Editing an antibody Fv against a four-helix bundle

The surface covered by this antibody Fv spanned helices and neighbouring loops of a four-helix bundle protein from Bacteroidota, with charged side chains scattered among hydrophobic ones.

Target sequence: MKMSNADFNEQLRRRTKDFALKVIFLSNDLPRIESAKILARQLVRSATSVAANFRSACRGRSKAEFFSKICIVVEEADETQFWLEMLQDSNIVTDERISQLHNEISQILAITTTIKHKIQSQQ

Starting Fv: VH: QVQLQQSGTELMRPGASVKISCKAFGYNFNHHLLNWMKQRPGQGLDWIGYIYPYDDLKTNNRKFKGKATLTVDRSSSTAYMELSSLTSEDSAVYYCARRAEIGSGFAYWGQGTLVTVSA VL: DIVLTQSPTYLAVSLGQRATISCRASESLSSNDFNLLHWYQQKPGQPPKLLIYRASNLASGIPARFSGSGSRTDFTLTINPVETDDVATYYCQQNKNTPFTFGSGTKLEIK

Predicted complex (target, then binder):
């Protein structure tokens, strides 16, 4: 059965929310040192922004509004990927959840980038 | 406060399987990694692996590949470890344990579960 | 796998004296400014109890006569003064890399 755009968007909305929750749970488990606190703040902000803006994109009334929100999602997903790389490369923490979240945001970034480019090609 | 309560002593025969439990109290079970350790009588500790209850993410020590299977029941805040194809080498005390935070040591331990394998 | 070598295996110390236990890692346990090496006390029939985390930090509820020092590959647990309650086996443990590993243990006795 071919998935509708509404079904796809609903699945991605739930996926981005679940991702943001996992980021929150990881961040609460980080050691209480200044560098970890700074990275956690940046990571949580950008990860929750991915979910919030994708939700907003799905509630938009026009193609232009949807495109505007998807651009923000792509930017915030890219930034989230960077903050996860900073946690990984800094060696402040060693935890498999960091690499799993990096893989997940990389997939979300690829998916949302494809959506963005598809809309651009239809202009 | 944080408490880990394990199931009781298991007396087993070679070749059987056993499933031991670790019930968590006083924290959000789904939000923290749960670790398992093995200790043979009078010997040191081996780390078996951990499981993340939120999404079943697992990392197992290669030494226990095919021997130990980690699972969770999120609704009961209970972790399980199943040991298969038991031999006398599996006779040990098994512990569940949790870190206070990433990068710290194991601050919270279950009381241990003795598994004895004899013919 | 990171190997932790403890010495001595057995240690007998007079009451009120200093006990020193060493742990050597097969590779550096430094991660950023952290040393991911932890110390535990274990008495017969009990689970291990966390004493020191990240080489030098005293765990909650642990008396100040326990201390940890060292960095990179060489670490020391010091008990000063030794009391009768300290008769136990002591383990070091690393969680820098999986598999997490423990030292073979040091059994402390009172002379």
């Amino acid at each position: 059965m071919k998935m509708s755009n509404a079904d796809f968007n609903e699945q991605l909305r739930r996926r981005t929310k679940d991702f943001a929750l996992k980021v929150i749970f990881l961040s609460n488990d980080l050691p209480r040192i200044e560098s970890a606190k700074i990275l956690a703040r940046q990571l949580v902000r950008s990860a929750t922004s991915v979910a919030a803006n994708f939700r907003s994109a799905c509630r938009g009334r026009s193609k232009a509004e949807f495109f505007s929100k998807i651009c923000i999602v792509v930017e915030e997903a890219d930034e989230t990927q960077f903050w996860l790389e900073m946690l990984q490369d800094s060696n402040i923490v060693t935890d498999e959840r960091i690499s799993q979240l990096h893989n997940e945001i990389s997939q979300i970034l690829a998916i949302t980038t494809t959506i963005k480019h598809k809309i651009q090609s239809q202009q | 406060q944080v408490q880990l309560q394990q199931s009781g002593t298991e007396l087993m025969r070679p070749g059987a399987s056993v499933k031991i439990s670790c019930k968590a109290f006083g924290y959000n079970f789904n939000h923290h990694l749960l670790n398992w350790m093995k200790q043979r009588p009078g010997q040191g500790l081996d780390w078996i692996g951990y499981i993340y209850p939120y999404d079943d993410l697992k990392t197992n020590n290669r030494k226990f590949k095919g021997k130990a299977t980690l699972t969770v029941d999120r609704s009961s805040s209970t972790a399980y470890m199943e040991l298969s194809s038991l031999t006398s080498e599996d006779s040990a005390v098994y512990y569940c344990a949790r870190r206070a935070e990433i990068g710290s040591g194991f601050a919270y331990w279950g009381q241990g579960t003795l598994v004895t394998v004899s013919a | 796998d990171i190997v932790l070598t403890q010495s001595p295996t057995y240690l007998a110390v007079s009451l009120g004296q200093r006990a020193t236990i060493s742990c050597r890692a097969s590779e550096s346990l430094s991660s950023n400014d952290f040393n991911l090496l932890h110390w535990y006390q274990q008495k017969p029939g009990q689970p291990p109890k966390l004493l020191i985390y990240r080489a030098s930090n005293l765990a909650s509820g642990i008396p100040a006569r326990f201390s940890g020092s060292g960095s990179r590959t060489d670490f020391t647990l010091t008990i000063n003064p030794v009391e009768t309650d300290d008769v136990a086996t002591y383990y070091c443990q690393q969680n820098k890399n999986t598999p997490f590993t423990f030292g073979s243990g040091t059994k402390l006795e009172i002379k």

Binder residues carry HC for heavy chain or LC for light chain, numbered sequentially along each; all other residues are the target's. Every structure and every change in binding came from computer prediction, with nothing measured. Each mutant was compared with the parent sequence, meaning the best design up to that point.

1. The first mutant combined HC Tyr52Ser with HC Asp55Asn and ranked far worse. In the parent, HC Tyr52 lay against Arg97, while HC Asp55 formed a salt bridge with Lys22. The mutant could not be placed reliably on the target. Losing the ring, the charge or both may have been responsible.

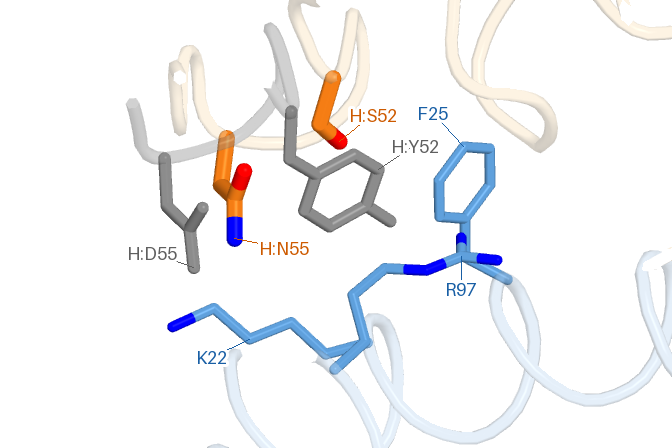
HC Tyr52Ser and HC Asp55Asn near Lys22, Phe25 and Arg97, with old side chains gray, new ones orange and target residues blue. Only one of the repeated predictions is pictured each time, with dashes for its possible hydrogen bonds; a bond that most other predictions lack is treated as absent in the text.

2. HC Ile102Thr, alone, ranked far worse. The isoleucine, in CDR-H3, had touched Asp29, Val93 and Asp95 and shared a backbone hydrogen bond with Asp29. With threonine, no dependable complex emerged. A smaller, more polar side chain probably filled this partly hydrophobic site poorly.

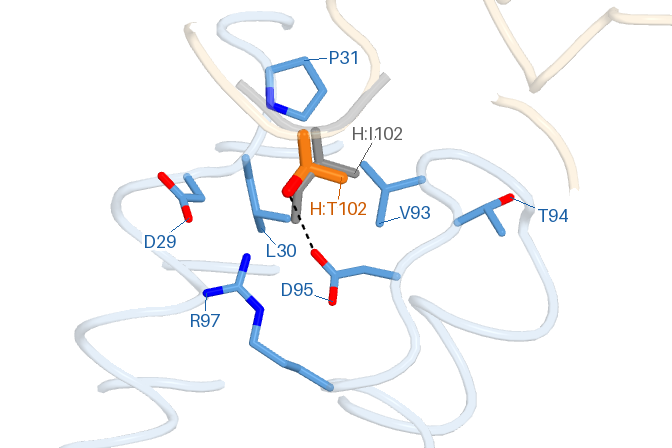
HC Ile102Thr with Asp29, Pro31, Val93 and Asp95.

3. With HC Tyr54Phe, the ranking was worse. The ring stayed against Lys22 and Phe25 and reached Leu21, but the hydrogen bond to Asp18 vanished with the hydroxyl. That bond likely helped position CDR-H2, since HC Leu57 also lost touch with Arg97.

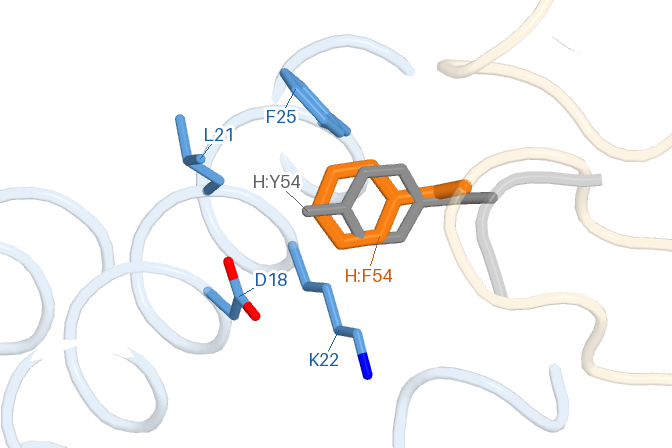
HC Tyr54Phe beside Asp18, Leu21, Lys22 and Phe25.

4. Pairing LC Phe34Gln with LC Arg54Trp gave a mutant that ranked worse. The phenylalanine had covered Pro31, Ile33 and Ile92, whereas glutamine only grazed Ile33. Tryptophan met Pro31 more fully than arginine had. Uncovering the hydrophobic patch plausibly outweighed that gain, though the edits were not separated.

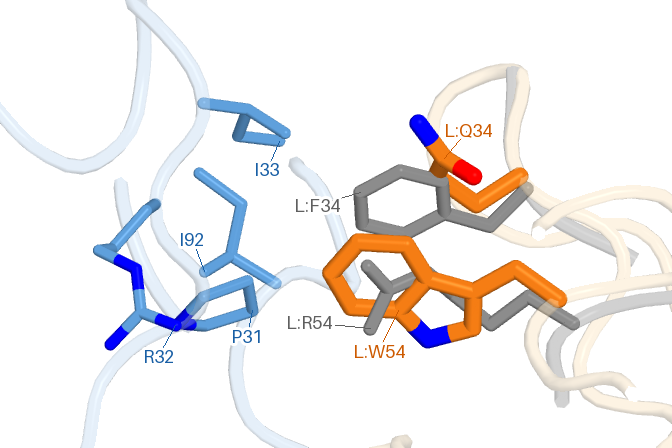
LC Phe34Gln and LC Arg54Trp around Pro31, Arg32, Ile33 and Ile92.

5. HC His32Tyr and LC Asn95Asp together ranked better, and this mutant became the parent sequence. The tyrosine rested against Asp29, where histidine had made a hydrogen bond. LC position 95 had no lasting target contact before or after. Elsewhere, HC Leu33 and HC Tyr50 took over contact with Asp95 from HC Ile102, and HC Glu101 bonded to the backbone of Arg32. The loops may have settled more favorably, but neither edit could be credited alone.

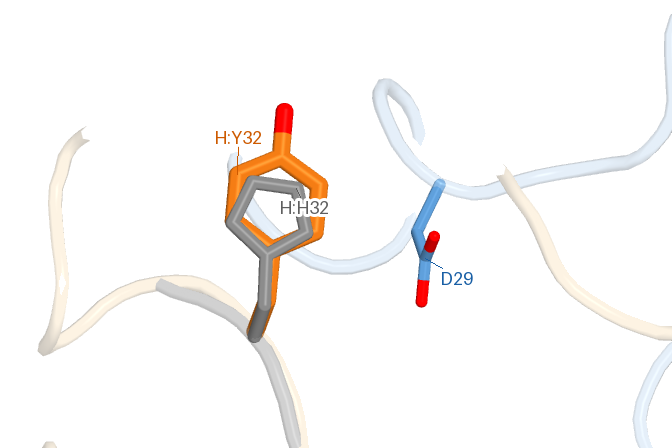
HC His32Tyr next to Asp29.

6. The mutant carrying HC Tyr52Asp and LC Ser31Ile ranked far worse. The parent's tyrosine had met Arg97, and its serine had hydrogen-bonded to the backbone of Asn91, which an isoleucine side chain cannot do. No trustworthy arrangement was found. Aspartate might seem a natural partner for arginine, but its charge did not rescue this pair.

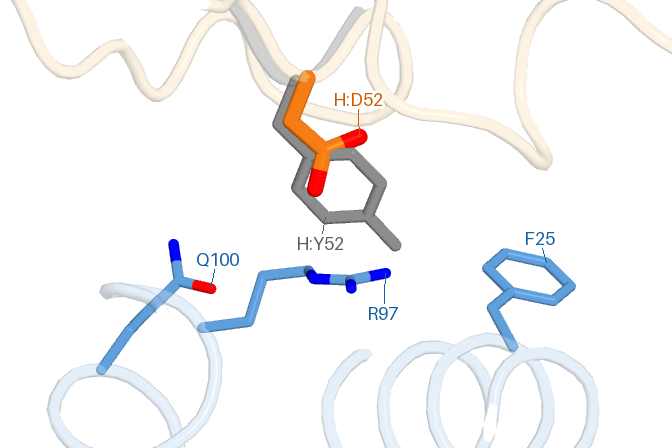
HC Tyr52Asp, overlaid on the parent's pose, with Phe25, Arg97 and Gln100.

7. HC Tyr52His with LC Asn32Asp ranked far worse, again leaving the pose uncertain. The asparagine had touched Ile33 and bonded to the backbone of Ser90; aspartate cannot donate such a bond. Every replacement of HC Tyr52 had now fared badly, suggesting that Arg97 suited a large aromatic face, although each had come with a second edit.

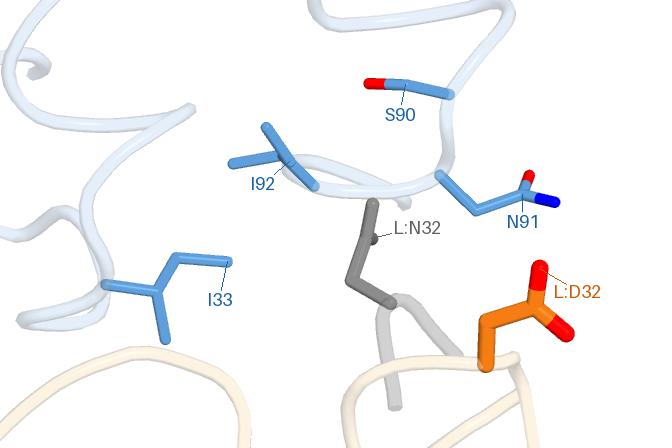
LC Asn32Asp, overlaid on the parent's pose, with Ile33, Ser90, Asn91 and Ile92.

8. The single edit HC Gly103Arg ranked better and was carried forward into the parent sequence. Glycine had made no sustained contact. Arginine lay along Pro31 and hydrogen-bonded to Thr94 and the backbone of Asn91, its length and polar tip apparently suited to bridging two target loops. HC Ile102 also reached Leu30, and HC Arg99 was no longer close to the like-charged Arg97, though LC Lys96 lost its backbone bond to Thr94.

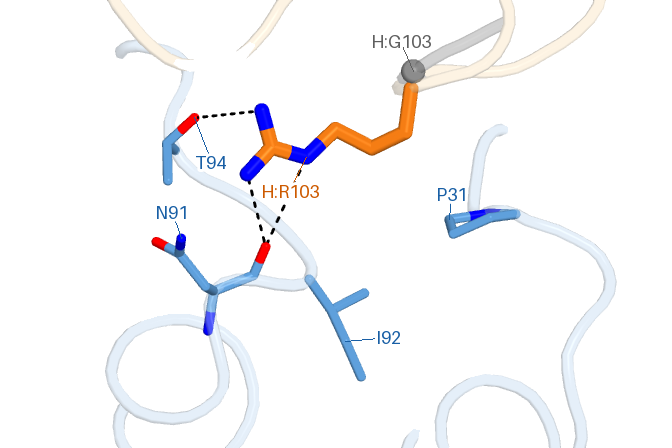
HC Gly103Arg among Pro31, Asn91, Ile92 and Thr94.

9. Next came HC Leu33Gly, which ranked far worse. Leucine had leaned on Asp95 and Arg97, and glycine reached neither. HC Tyr50 also lost its bond to the Glu96 backbone, and HC Ile102 left Leu30 and Pro31. The leucine therefore seemed to support its neighbours as well.

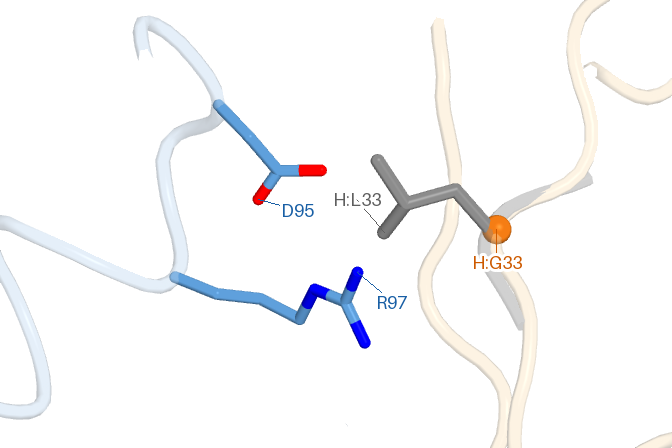
HC Leu33Gly facing Asp95 and Arg97.

10. HC Leu33Ala plus LC Thr98Lys ranked far worse too. Alanine fell short of Asp95 and Arg97, and the HC Tyr50 bond moved from the backbone of Glu96 to its side chain. Lysine formed a salt bridge with Glu96, where threonine had held no regular contact, but this apparently could not offset the missing leucine.

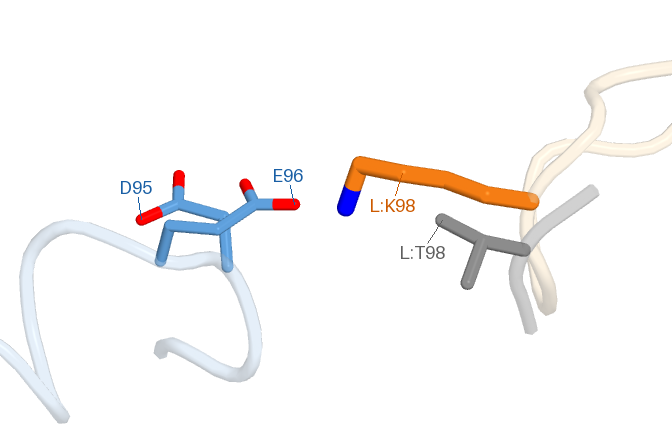
LC Thr98Lys near Asp95 and Glu96.

11. For HC Tyr32Phe with HC Thr59Ser, the ranking was about the same, so the parent sequence stayed. Phenylalanine met Asp29 as tyrosine had, and serine, like threonine, only brushed Glu96. Neither the tyrosine's hydroxyl nor the threonine's methyl appeared important.

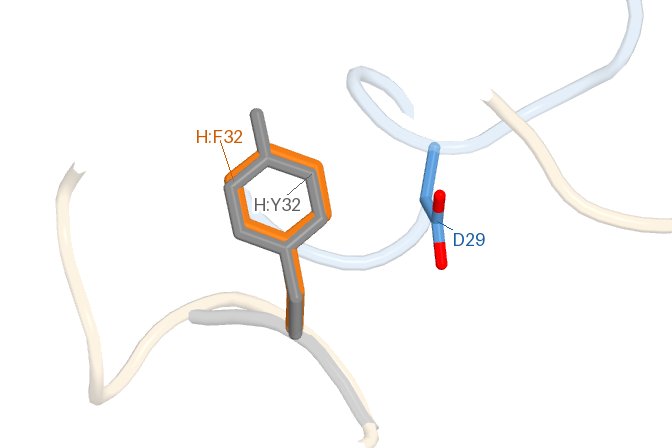
HC Tyr32Phe alongside Asp29.

12. Combining HC Leu33Asn and LC Phe34Val produced a far worse ranking. Asparagine hydrogen-bonded to Asp95 but gave up the leucine's packing against Asp95 and Arg97. Valine merely skimmed Ile33, leaving Pro31 and Ile92. Both positions had suffered in earlier mutants, so either loss of hydrophobic bulk could have contributed.

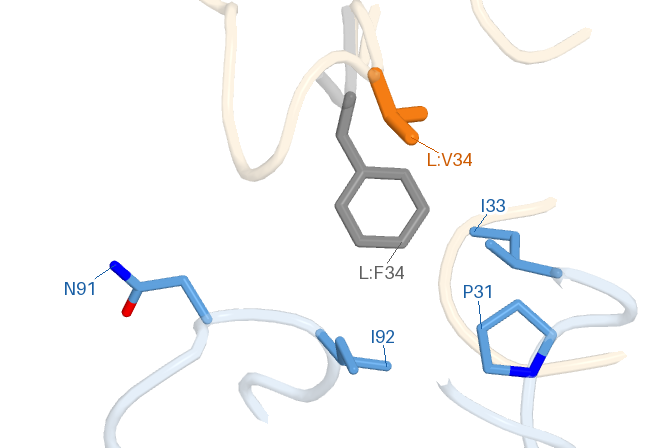
LC Phe34Val with Pro31, Ile33, Asn91 and Ile92.

13. On its own, LC Thr98Lys ranked about level with the parent sequence and was not kept. Unlike threonine, lysine formed a salt bridge with Glu96 and bonded to the Thr94 backbone, while HC Asp55 lost its packing against Lys22. The contacts did not explain why the new bonds brought no gain. The result did point to HC Leu33Ala as the damaging edit in mutant 10.

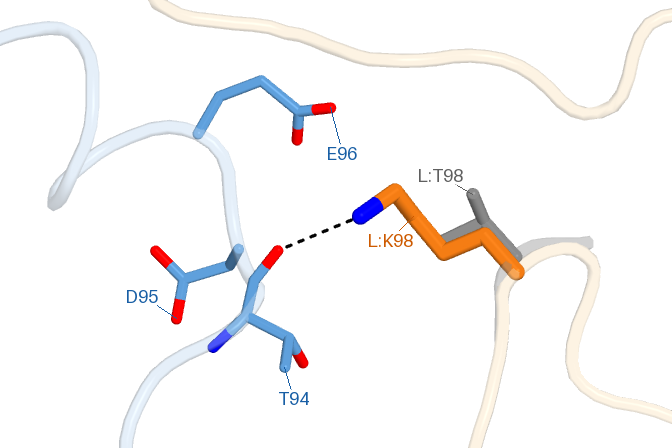
LC Thr98Lys beside Thr94, Asp95 and Glu96.

14. HC Ile102His with LC Lys96His ranked far worse. The HC histidine kept the backbone bond with Asp29 and added hydrogen bonds to Asp95 and the Thr94 backbone, but abandoned Leu30, Pro31 and Val93. The LC histidine lost the lysine's faint touch on Thr94. As with threonine at HC 102, polarity seemed a poor substitute for hydrophobic fit, though the second edit may have contributed.

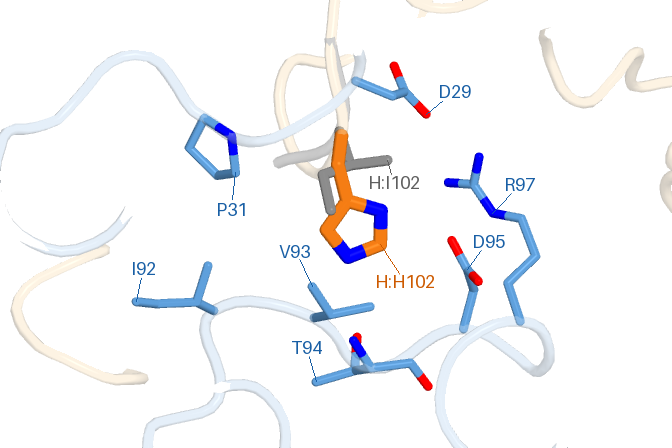
HC Ile102His with Asp29, Pro31, Val93, Thr94 and Asp95.

The best design overall was mutant 8, carrying HC His32Tyr, HC Gly103Arg and LC Asn95Asp. It ranked far better than the start, and its interface was predicted with confidence.

Final Fv: VH: QVQLQQSGTELMRPGASVKISCKAFGYNFNHYLLNWMKQRPGQGLDWIGYIYPYDDLKTNNRKFKGKATLTVDRSSSTAYMELSSLTSEDSAVYYCARRAEIRSGFAYWGQGTLVTVSA VL: DIVLTQSPTYLAVSLGQRATISCRASESLSSNDFNLLHWYQQKPGQPPKLLIYRASNLASGIPARFSGSGSRTDFTLTINPVETDDVATYYCQQDKNTPFTFGSGTKLEIK

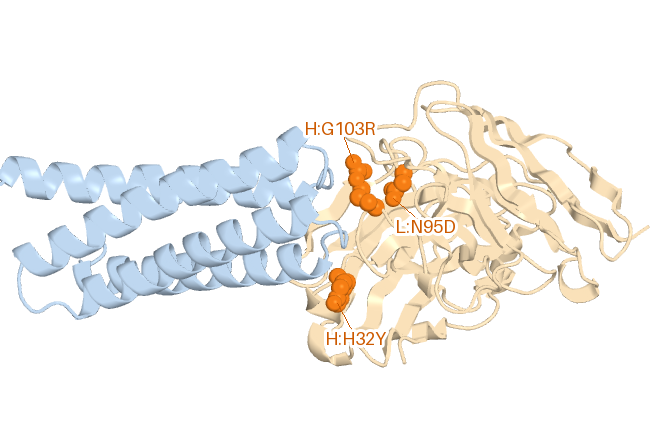
The final complex, with the target pale blue, the binder pale orange and side chains that differ from the start as orange spheres.

What, then, did this target want? The predictions favored hydrophobic bulk at the centre: HC Leu33 against Asp95 and Arg97, HC Ile102 against Leu30, Pro31 and Val93, and, on evidence from paired edits, LC Phe34 over Pro31, Ile33 and Ile92 and HC Tyr52 against Arg97. Either tyrosine or phenylalanine served at HC 32, beside Asp29.

Among polar contacts, they favored the HC Tyr54 hydroxyl at Asp18 and a long hydrogen-bond donor, HC Arg103, reaching Asn91 and Thr94. The best design also kept the salt bridge from HC Asp55 to Lys22, though it was never tested alone. The changes to avoid were shrinking the central side chains or making them polar: in these models, added hydrogen bonds and salt bridges did not make up for that lost packing.